# Shaping a nanobody against dodecin

A tryptophan, flanked by an arginine and a phenylalanine, marks a β-strand beside a helix in our target, the bacterial flavoprotein dodecin. All structures and binding effects described here are predicted by computation, and none is measured in a laboratory.

Target sequence: MSDHVYKVVELVGSSPVSTDEAIRNAIVRASGTLRNLRWFEVVETRGHIEDGKVHHFQVTLKVGFTLD

Starting nanobody: EVQLVESGGGLVQAGGSLRLFCAASGFTFSKSDFAWLRQAPGKRREWVAYIGLKGLTLYADSVRDRFTISRDNAKNTVSLQMNSLKPEDTAIYFCAARRGSSTFFSLDEEAYDHWGQGTQVTVSS

In silico complex, binder last:
């Protein structure tokens, strides 16, 4: 197998629970609409603050998929 | 010498459970990411579950909510708890390892440096 071409999209996952859950949410949603997910890279992590508390976590991902 | 040795495979009835183990030696377990992959007869090997060095877990859609991957850094083992097994889960299951990363995760087989020999799981109806 020598497929070296990836389609790359940038996603932001979010979760009120954790950054791991934010990553999972993004990957699950992407898997439902995009085929051949192969890798992802965490680009940044952010927190959304409301009323002095972290309301939810946000994680920006680059996600690589092989072409069909 | 680096070794990954799978165990726990066998024959089980549909709806049953099995727990697979992957014993690792010869490299720094705590700095590694691990995956389980499987290969059914006549099909290409497919990713099943992933566990990162910091504990991030990810699952293929077909096994999510039925399988649980875990790691025990003290015992240098990775486990796969497989519940509600179906005939389509029949395959040889492989444990694979790579140098871990907190920011990059890959399901490509080329990303994994070390592989076990596989353990057969057969689910009868």
């Amino acid at each position: 197998m020598s497929d070296h071409v990836y389609k790359v999209v940038e996603l932001v996952g979010s979760s009120p629970v954790s950054t791991d859950e934010a990553i999972r949410n993004a990957i699950v949603r992407a898997s439902g609409t995009l085929r051949n997910l192969r890798w992802f890279e965490v680009v940044e992590t952010r927190g959304h603050i409301e009323d002095g508390k972290v309301h939810h976590f946000q994680v920006t991902l680059k996600v690589g998929f092989t072409l069909d | 010498e680096v070794q990954l040795v799978e165990s726990g495979g066998g024959l089980v009835q549909a709806g049953g459970s099995l727990r697979l183990f992957c014993a690792a030696s010869g490299f720094t377990f705590s700095k590694s990411d691990f995956a389980w992959l499987r290969q059914a007869p006549g099909k290409r090997r497919e990713w099943v579950a992933y566990i990162g060095l910091k504990g991030l877990t990810l699952y293929a859609d077909s096994v999510r909510d039925r399988f649980t991957i875990s790691r025990d850094n003290a015992k240098n083992t990775v486990s796969l708890q497989m519940n509600s097994l179906k005939p389509e889960d029949t395959a040889i299951y492989f444990c694979a390892a790579r140098r871990g990363s907190s920011t990059f995760f890959s399901l490509d087989e080329e990303a994994y440096d070390h592989w076990g020999q596989g353990t057969q799981v057969t689910v009868s109806s």

Numbering is sequential along each chain, with no antibody scheme. The binder's CDR3 loop pairs with the backbone of target Arg38, Phe40 and Val42, while CDR2 meets the helix at target Asp20, Ile23 and Arg24. Each mutant is built from and compared with the reference, the best design so far.

## 1. Glu110Asp

Problem: Binder Glu110 in CDR3 grazes target Met1. Does a shorter acid matter?

Solution: The mutant ranks about level, so the reference stays. Asp110 rests against target Met1, but a chain end probably offers little support.

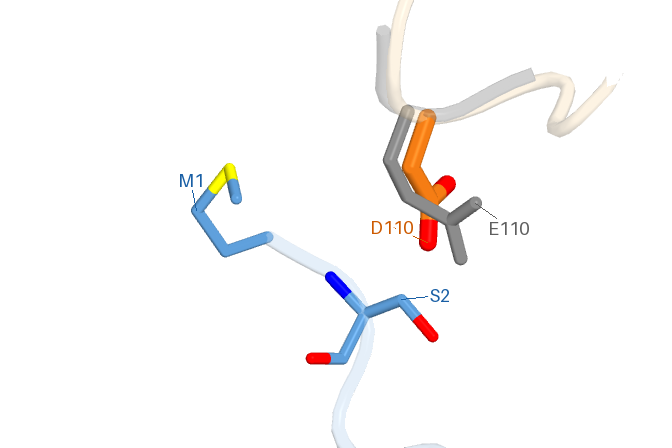
Glu110Asp, with the old side chain gray, the new one orange, and target Met1 and Ser2 blue. Dashes in these pictures mark polar contacts in a single prediction; the discussion ignores those that don't recur across predictions.

## 2. Ser106Leu

Problem: Binder Ser106 in CDR3 lightly brushes target Arg38 and Trp39. What does a larger, nonpolar residue do?

Solution: The calculation strongly disfavors it. No reliable complex emerges, perhaps because leucine crowds the paired backbones.

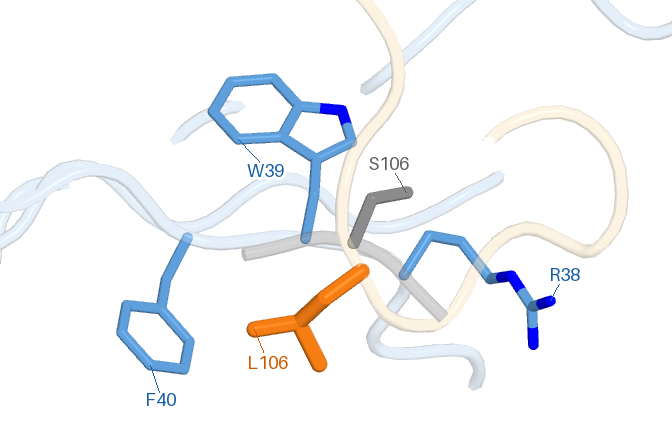
Ser106Leu laid onto the earlier pose, beside target Arg38, Trp39 and Phe40.

## 3. Phe104Leu

Problem: Binder Phe104 in CDR3 lies against target Trp39 and Glu41. How does leucine compare?

Solution: It is predicted to weaken binding. The binder's placement becomes uncertain; a flat ring may suit the target tryptophan better.

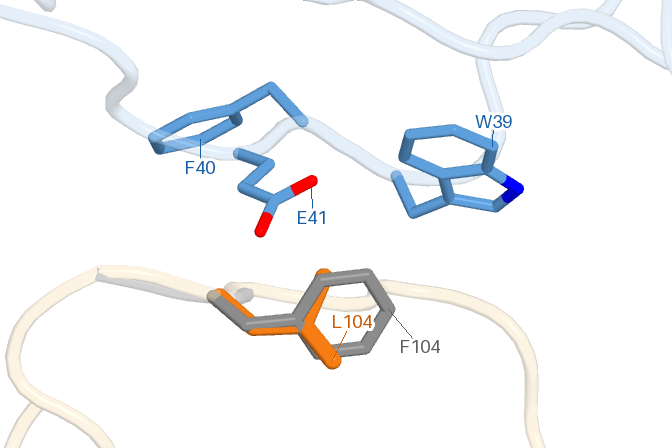
Phe104Leu beside target Trp39, Phe40 and Glu41.

## 4. Leu107Gln

Problem: Binder Leu107 in CDR3 hydrogen-bonds through its backbone to target Arg38. What follows if its side chain becomes polar?

Solution: The mutant scores below the reference and cannot be placed with confidence. Glutamine has the same backbone, which suggests that a nonpolar side chain matters here.

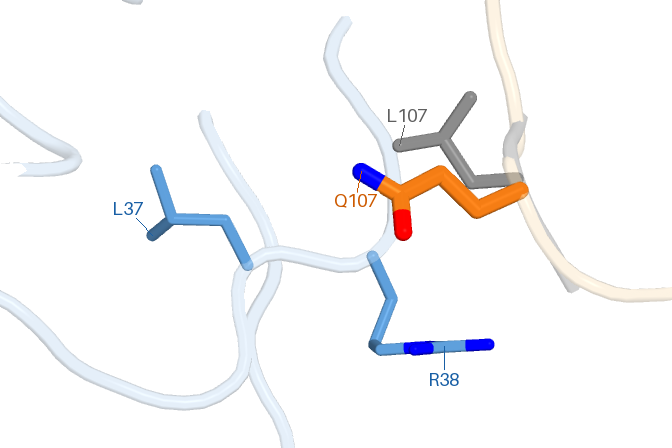
Leu107Gln beside target Leu37 and Arg38.

## 5. Leu56Lys

Problem: Binder Leu56 in CDR2 sits against target Asp20 and Ile23. How does a positive charge fare?

Solution: Predicted binding is much weaker, with no dependable arrangement. Despite the nearby acid, partly burying a charge beside target Ile23 may be costly.

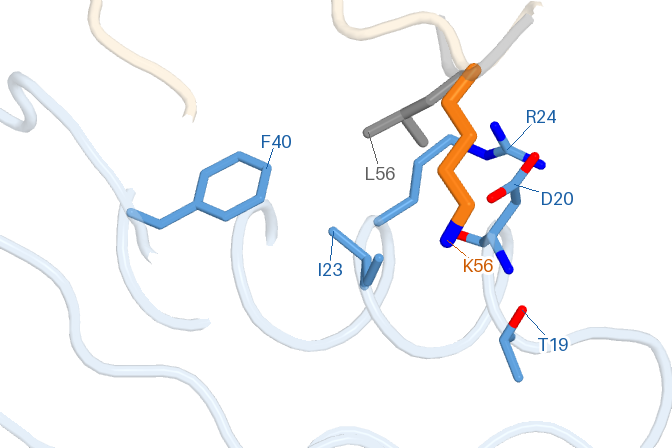
Leu56Lys laid onto the earlier pose, near target Asp20, Ile23 and Arg24.

## 6. Phe105Ala

Problem: Binder Phe105 in CDR3 leans on target Phe40 and pairs with its backbone. What happens without the binder's ring?

Solution: The ranking hardly moves, and Phe105 stays. Alanine keeps both interactions, suggesting that this position works mainly through its backbone. Elsewhere, binder Leu56 shifts from target Asp20 and Ile23 to Arg24, which loses its hydrogen bond with binder Thr57.

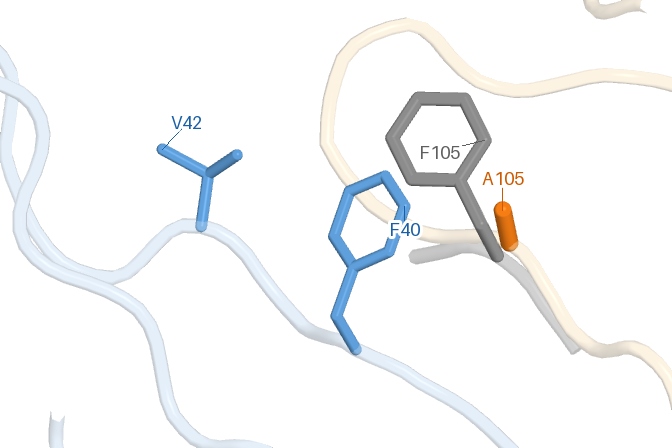
Phe105Ala beside target Phe40 and Val42.

## 7. Phe104Ile

Problem: Binder Phe104 contacts target Trp39 and Glu41. How does isoleucine, branched close to the backbone, compare?

Solution: It ranks far lower and yields no trustworthy pose. Beyond the loss of the ring, the branching may disturb the loop.

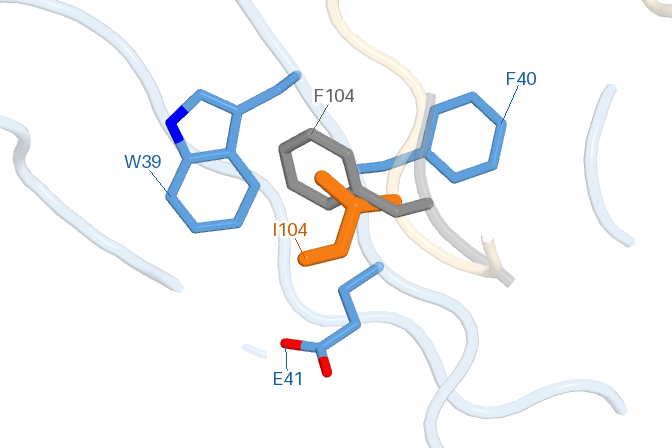
Phe104Ile beside target Trp39, Phe40 and Glu41.

## 8. Glu110Met

Problem: Binder Glu110 only skims target Met1. Does replacing its charge with a flexible nonpolar chain matter?

Solution: The mutant scores about the same and is not kept. Met110 brushes target His4, while binder Asp108 trades its salt bridge with target Arg38 for a backbone hydrogen bond. Position 110 appears peripheral.

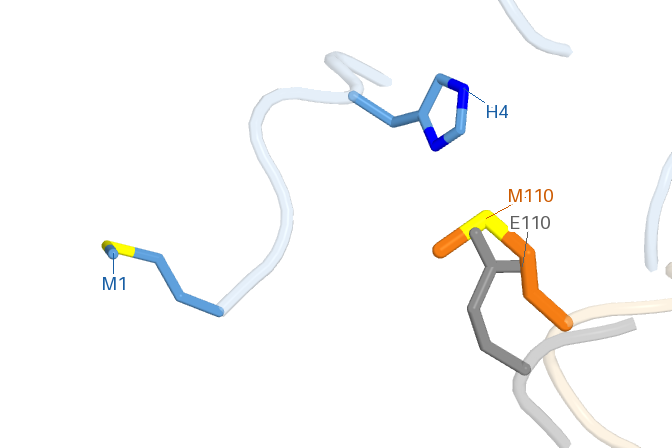
Glu110Met beside target Met1 and His4.

## 9. Leu53Phe

Problem: Binder Leu53 in CDR2 has no lasting contact with the target. What does an aromatic ring do there?

Solution: The calculation favors it, and this mutant becomes the reference. Phe53 also lacks persistent target contact, and binder Thr57 loses its backbone hydrogen bond to target Arg24. The contacts do not explain the gain.

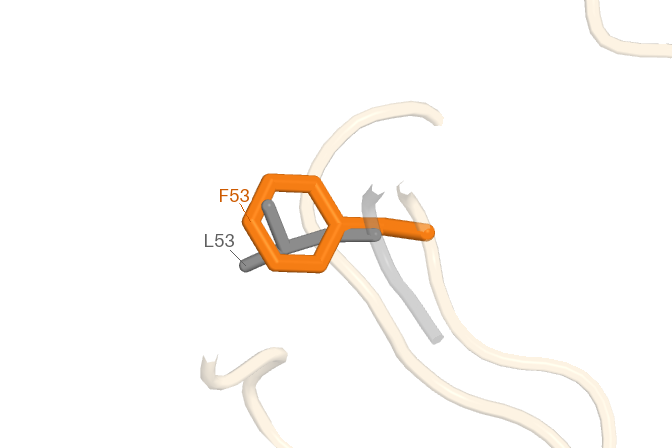
Leu53Phe, with no target residue near enough to draw.

## 10. Thr103Arg

Problem: Binder Thr103 in CDR3 rests on target Val42 and pairs with its backbone. How does a long, charged residue fare?

Solution: Predicted binding is about unchanged, so Thr103 stays. Arginine loses the packing but retains the backbone bond, probably the more important interaction.

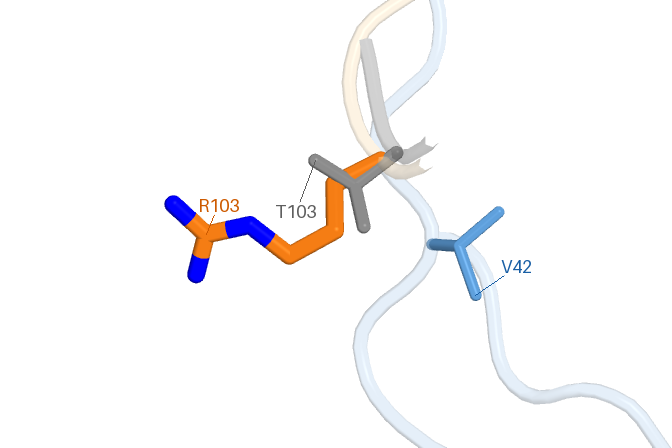
Thr103Arg beside target Val42.

## 11. Lys54Tyr

Problem: Binder Lys54 in CDR2 just reaches target Asp20. What happens with tyrosine?

Solution: The mutant scores far below the reference, with no convincing pose. So faint a contact hardly explains this, though lysine may attract the target's acid from a distance or support the loop's shape.

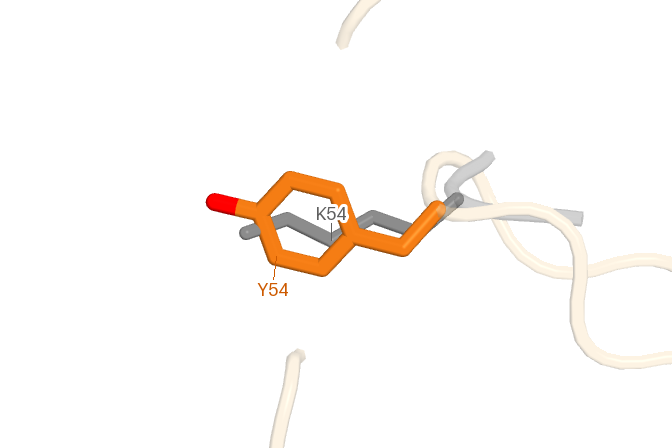
Lys54Tyr, with no target residue within drawing range.

## 12. Leu107Phe

Problem: Binder Leu107 lies against target Arg38 and bonds to its backbone. How does a broader nonpolar side chain compare?

Solution: The mutant is predicted to bind more tightly and becomes the reference. Phe107 keeps the backbone bond and spreads across target Leu37, Arg38 and Phe40. This largely nonpolar patch plausibly explains the preference for phenylalanine over leucine, and leucine over glutamine.

Elsewhere, binder Thr57 regains its bond to target Arg24, binder framework residue Asp61 hydrogen-bonds to target Ser31, and binder Thr103 loses its packing against target Val42.

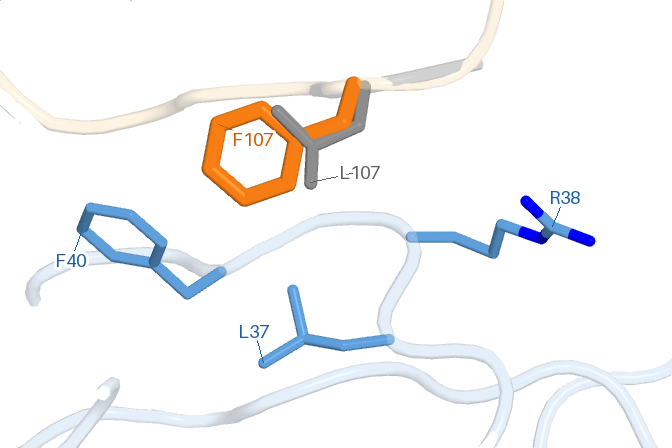
Leu107Phe beside target Leu37, Arg38 and Phe40.

## 13. Asp108Glu

Problem: Binder Asp108 in CDR3 hydrogen-bonds to target Tyr6 and lies against target Arg38, forming a salt bridge. What does an extra methylene do?

Solution: The mutant ranks higher and is carried forward as the reference. Glu108 keeps the hydrogen bond and nestles against target Tyr6 and Arg38, without the salt bridge. Its longer reach may give a closer fit.

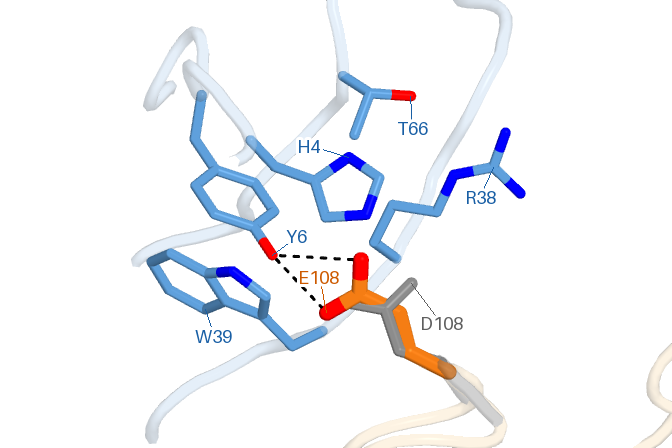
Asp108Glu among target His4, Tyr6, Arg38, Trp39 and Thr66.

## 14. Leu56Tyr

Problem: Binder Leu56 meets target Asp20 and Ile23. How does a large aromatic residue fare?

Solution: It is heavily disfavored by the calculation. Tyr56 keeps those contacts, but binder Leu58, Asp61 and Phe107 lose theirs with target Ile27, Ser31 and Leu37, respectively. The added bulk may shift the whole binder.

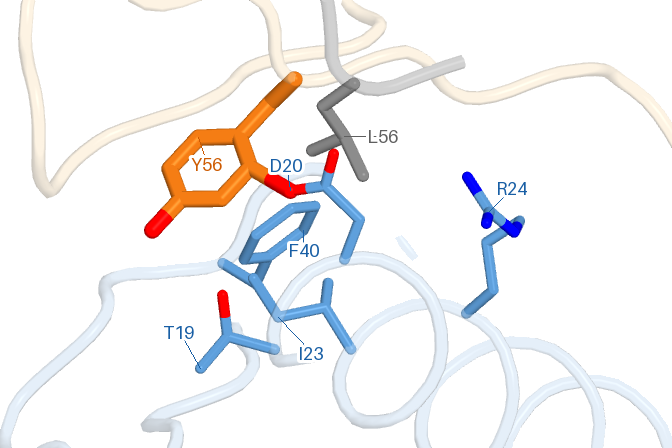
Leu56Tyr near target Asp20, Ile23 and Arg24.

## 15. Leu56His

Problem: What if a smaller, polar ring replaces binder Leu56 against target Asp20 and Ile23?

Solution: The change is predicted to weaken binding greatly. His56 merely grazes target Asp20. Binder Leu58 leaves target Arg24 and Ile27, binder Asp61 loses target Ser31, and binder Arg64 approaches the similarly charged target Arg24. Histidine seems a poor match for the helix's nonpolar surface.

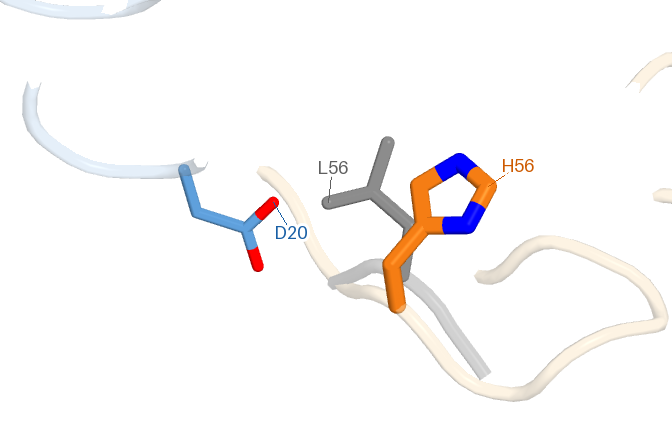
Leu56His beside target Asp20, with the old binder laid onto the new pose.

## 16. Leu56Ile

Problem: What if binder Leu56, against target Asp20 and Ile23, changes only its branching?

Solution: The two rank about equally, and leucine stays. Isoleucine keeps both contacts. Together with lysine, tyrosine and histidine, this points to a need for a medium-sized aliphatic residue.

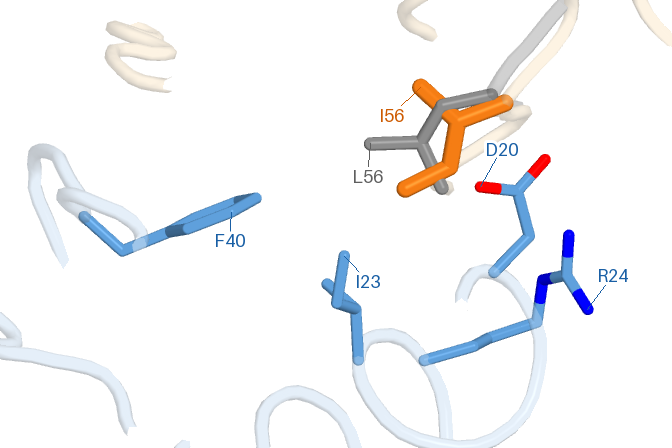
Leu56Ile near target Asp20, Ile23, Arg24 and Phe40.

## 17. Phe104Leu

Problem: Binder Phe104 now rests on target Trp39 alone. How does leucine fare in this altered background?

Solution: It again ranks lower. Leu104 only skims target Trp39, Phe40 and Glu41, although binder Phe105 gains contact with target Val42. Leucine apparently cannot replace the ring's packing against tryptophan.

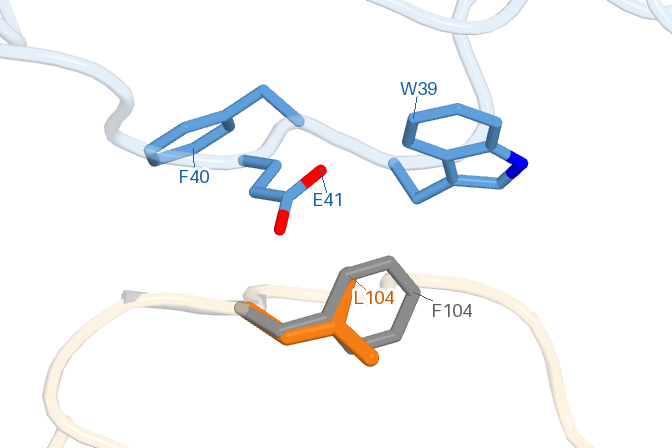
Phe104Leu beside target Trp39, Phe40 and Glu41.

## 18. Glu108Trp

Problem: Binder Glu108 contacts target Tyr6 and Arg38, hydrogen-bonding to the former. What does tryptophan do here?

Solution: The mutant is predicted to bind far more weakly. Trp108 lies against target His4, Arg38 and Thr66 but loses Tyr6. Bulk probably cannot substitute for an acid that accepts a hydrogen bond beside a positive charge.

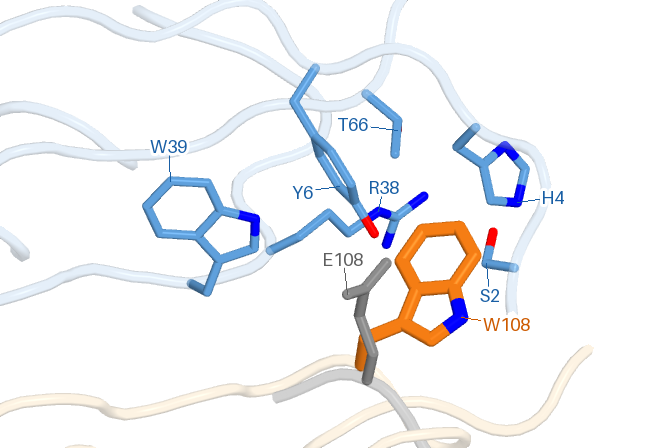
Glu108Trp among target His4, Tyr6, Arg38 and Thr66.

## What this target wants

The best design carries Leu53Phe + Leu107Phe + Asp108Glu. It ranks far above the start, with a confidently predicted interface.

Final nanobody: EVQLVESGGGLVQAGGSLRLFCAASGFTFSKSDFAWLRQAPGKRREWVAYIGFKGLTLYADSVRDRFTISRDNAKNTVSLQMNSLKPEDTAIYFCAARRGSSTFFSFEEEAYDHWGQGTQVTVSS

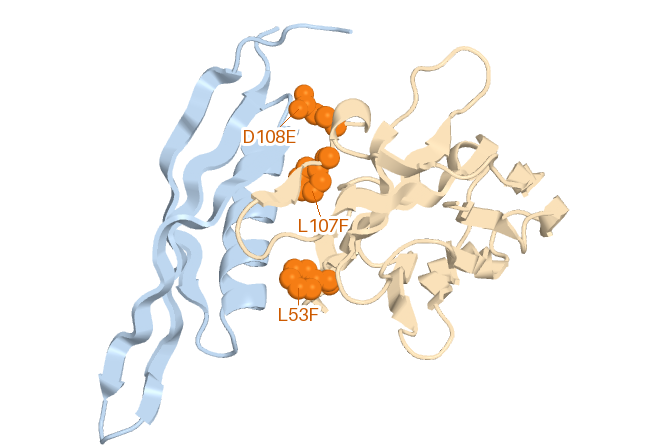
The final complex, with the target pale blue, the binder pale orange and the changed side chains as orange spheres.

The predictions favor a CDR3 that pairs with the target strand through the backbones of binder positions 103, 105 and 107. Among binder side chains, they prefer phenylalanine at 104 against target Trp39, phenylalanine at 107 across target Leu37, Arg38 and Phe40, and glutamate at 108 reaching target Tyr6. Binder positions 103, 105 and 110 tolerate the replacements tried.

At the helix, they favor leucine or isoleucine at binder position 56. Binder Thr57, Leu58, Asp61 and Arg64 also contact this helix, though their alternatives are untested. Binder Phe53 is preferred for reasons the contacts leave open.

In the binder, the predictions advise against lysine or rings at 56, aliphatic residues at 104, glutamine at 107 and tryptophan at 108. They also disfavor tyrosine at 54 and leucine at 106, so a light contact does not mean that a position is free to change.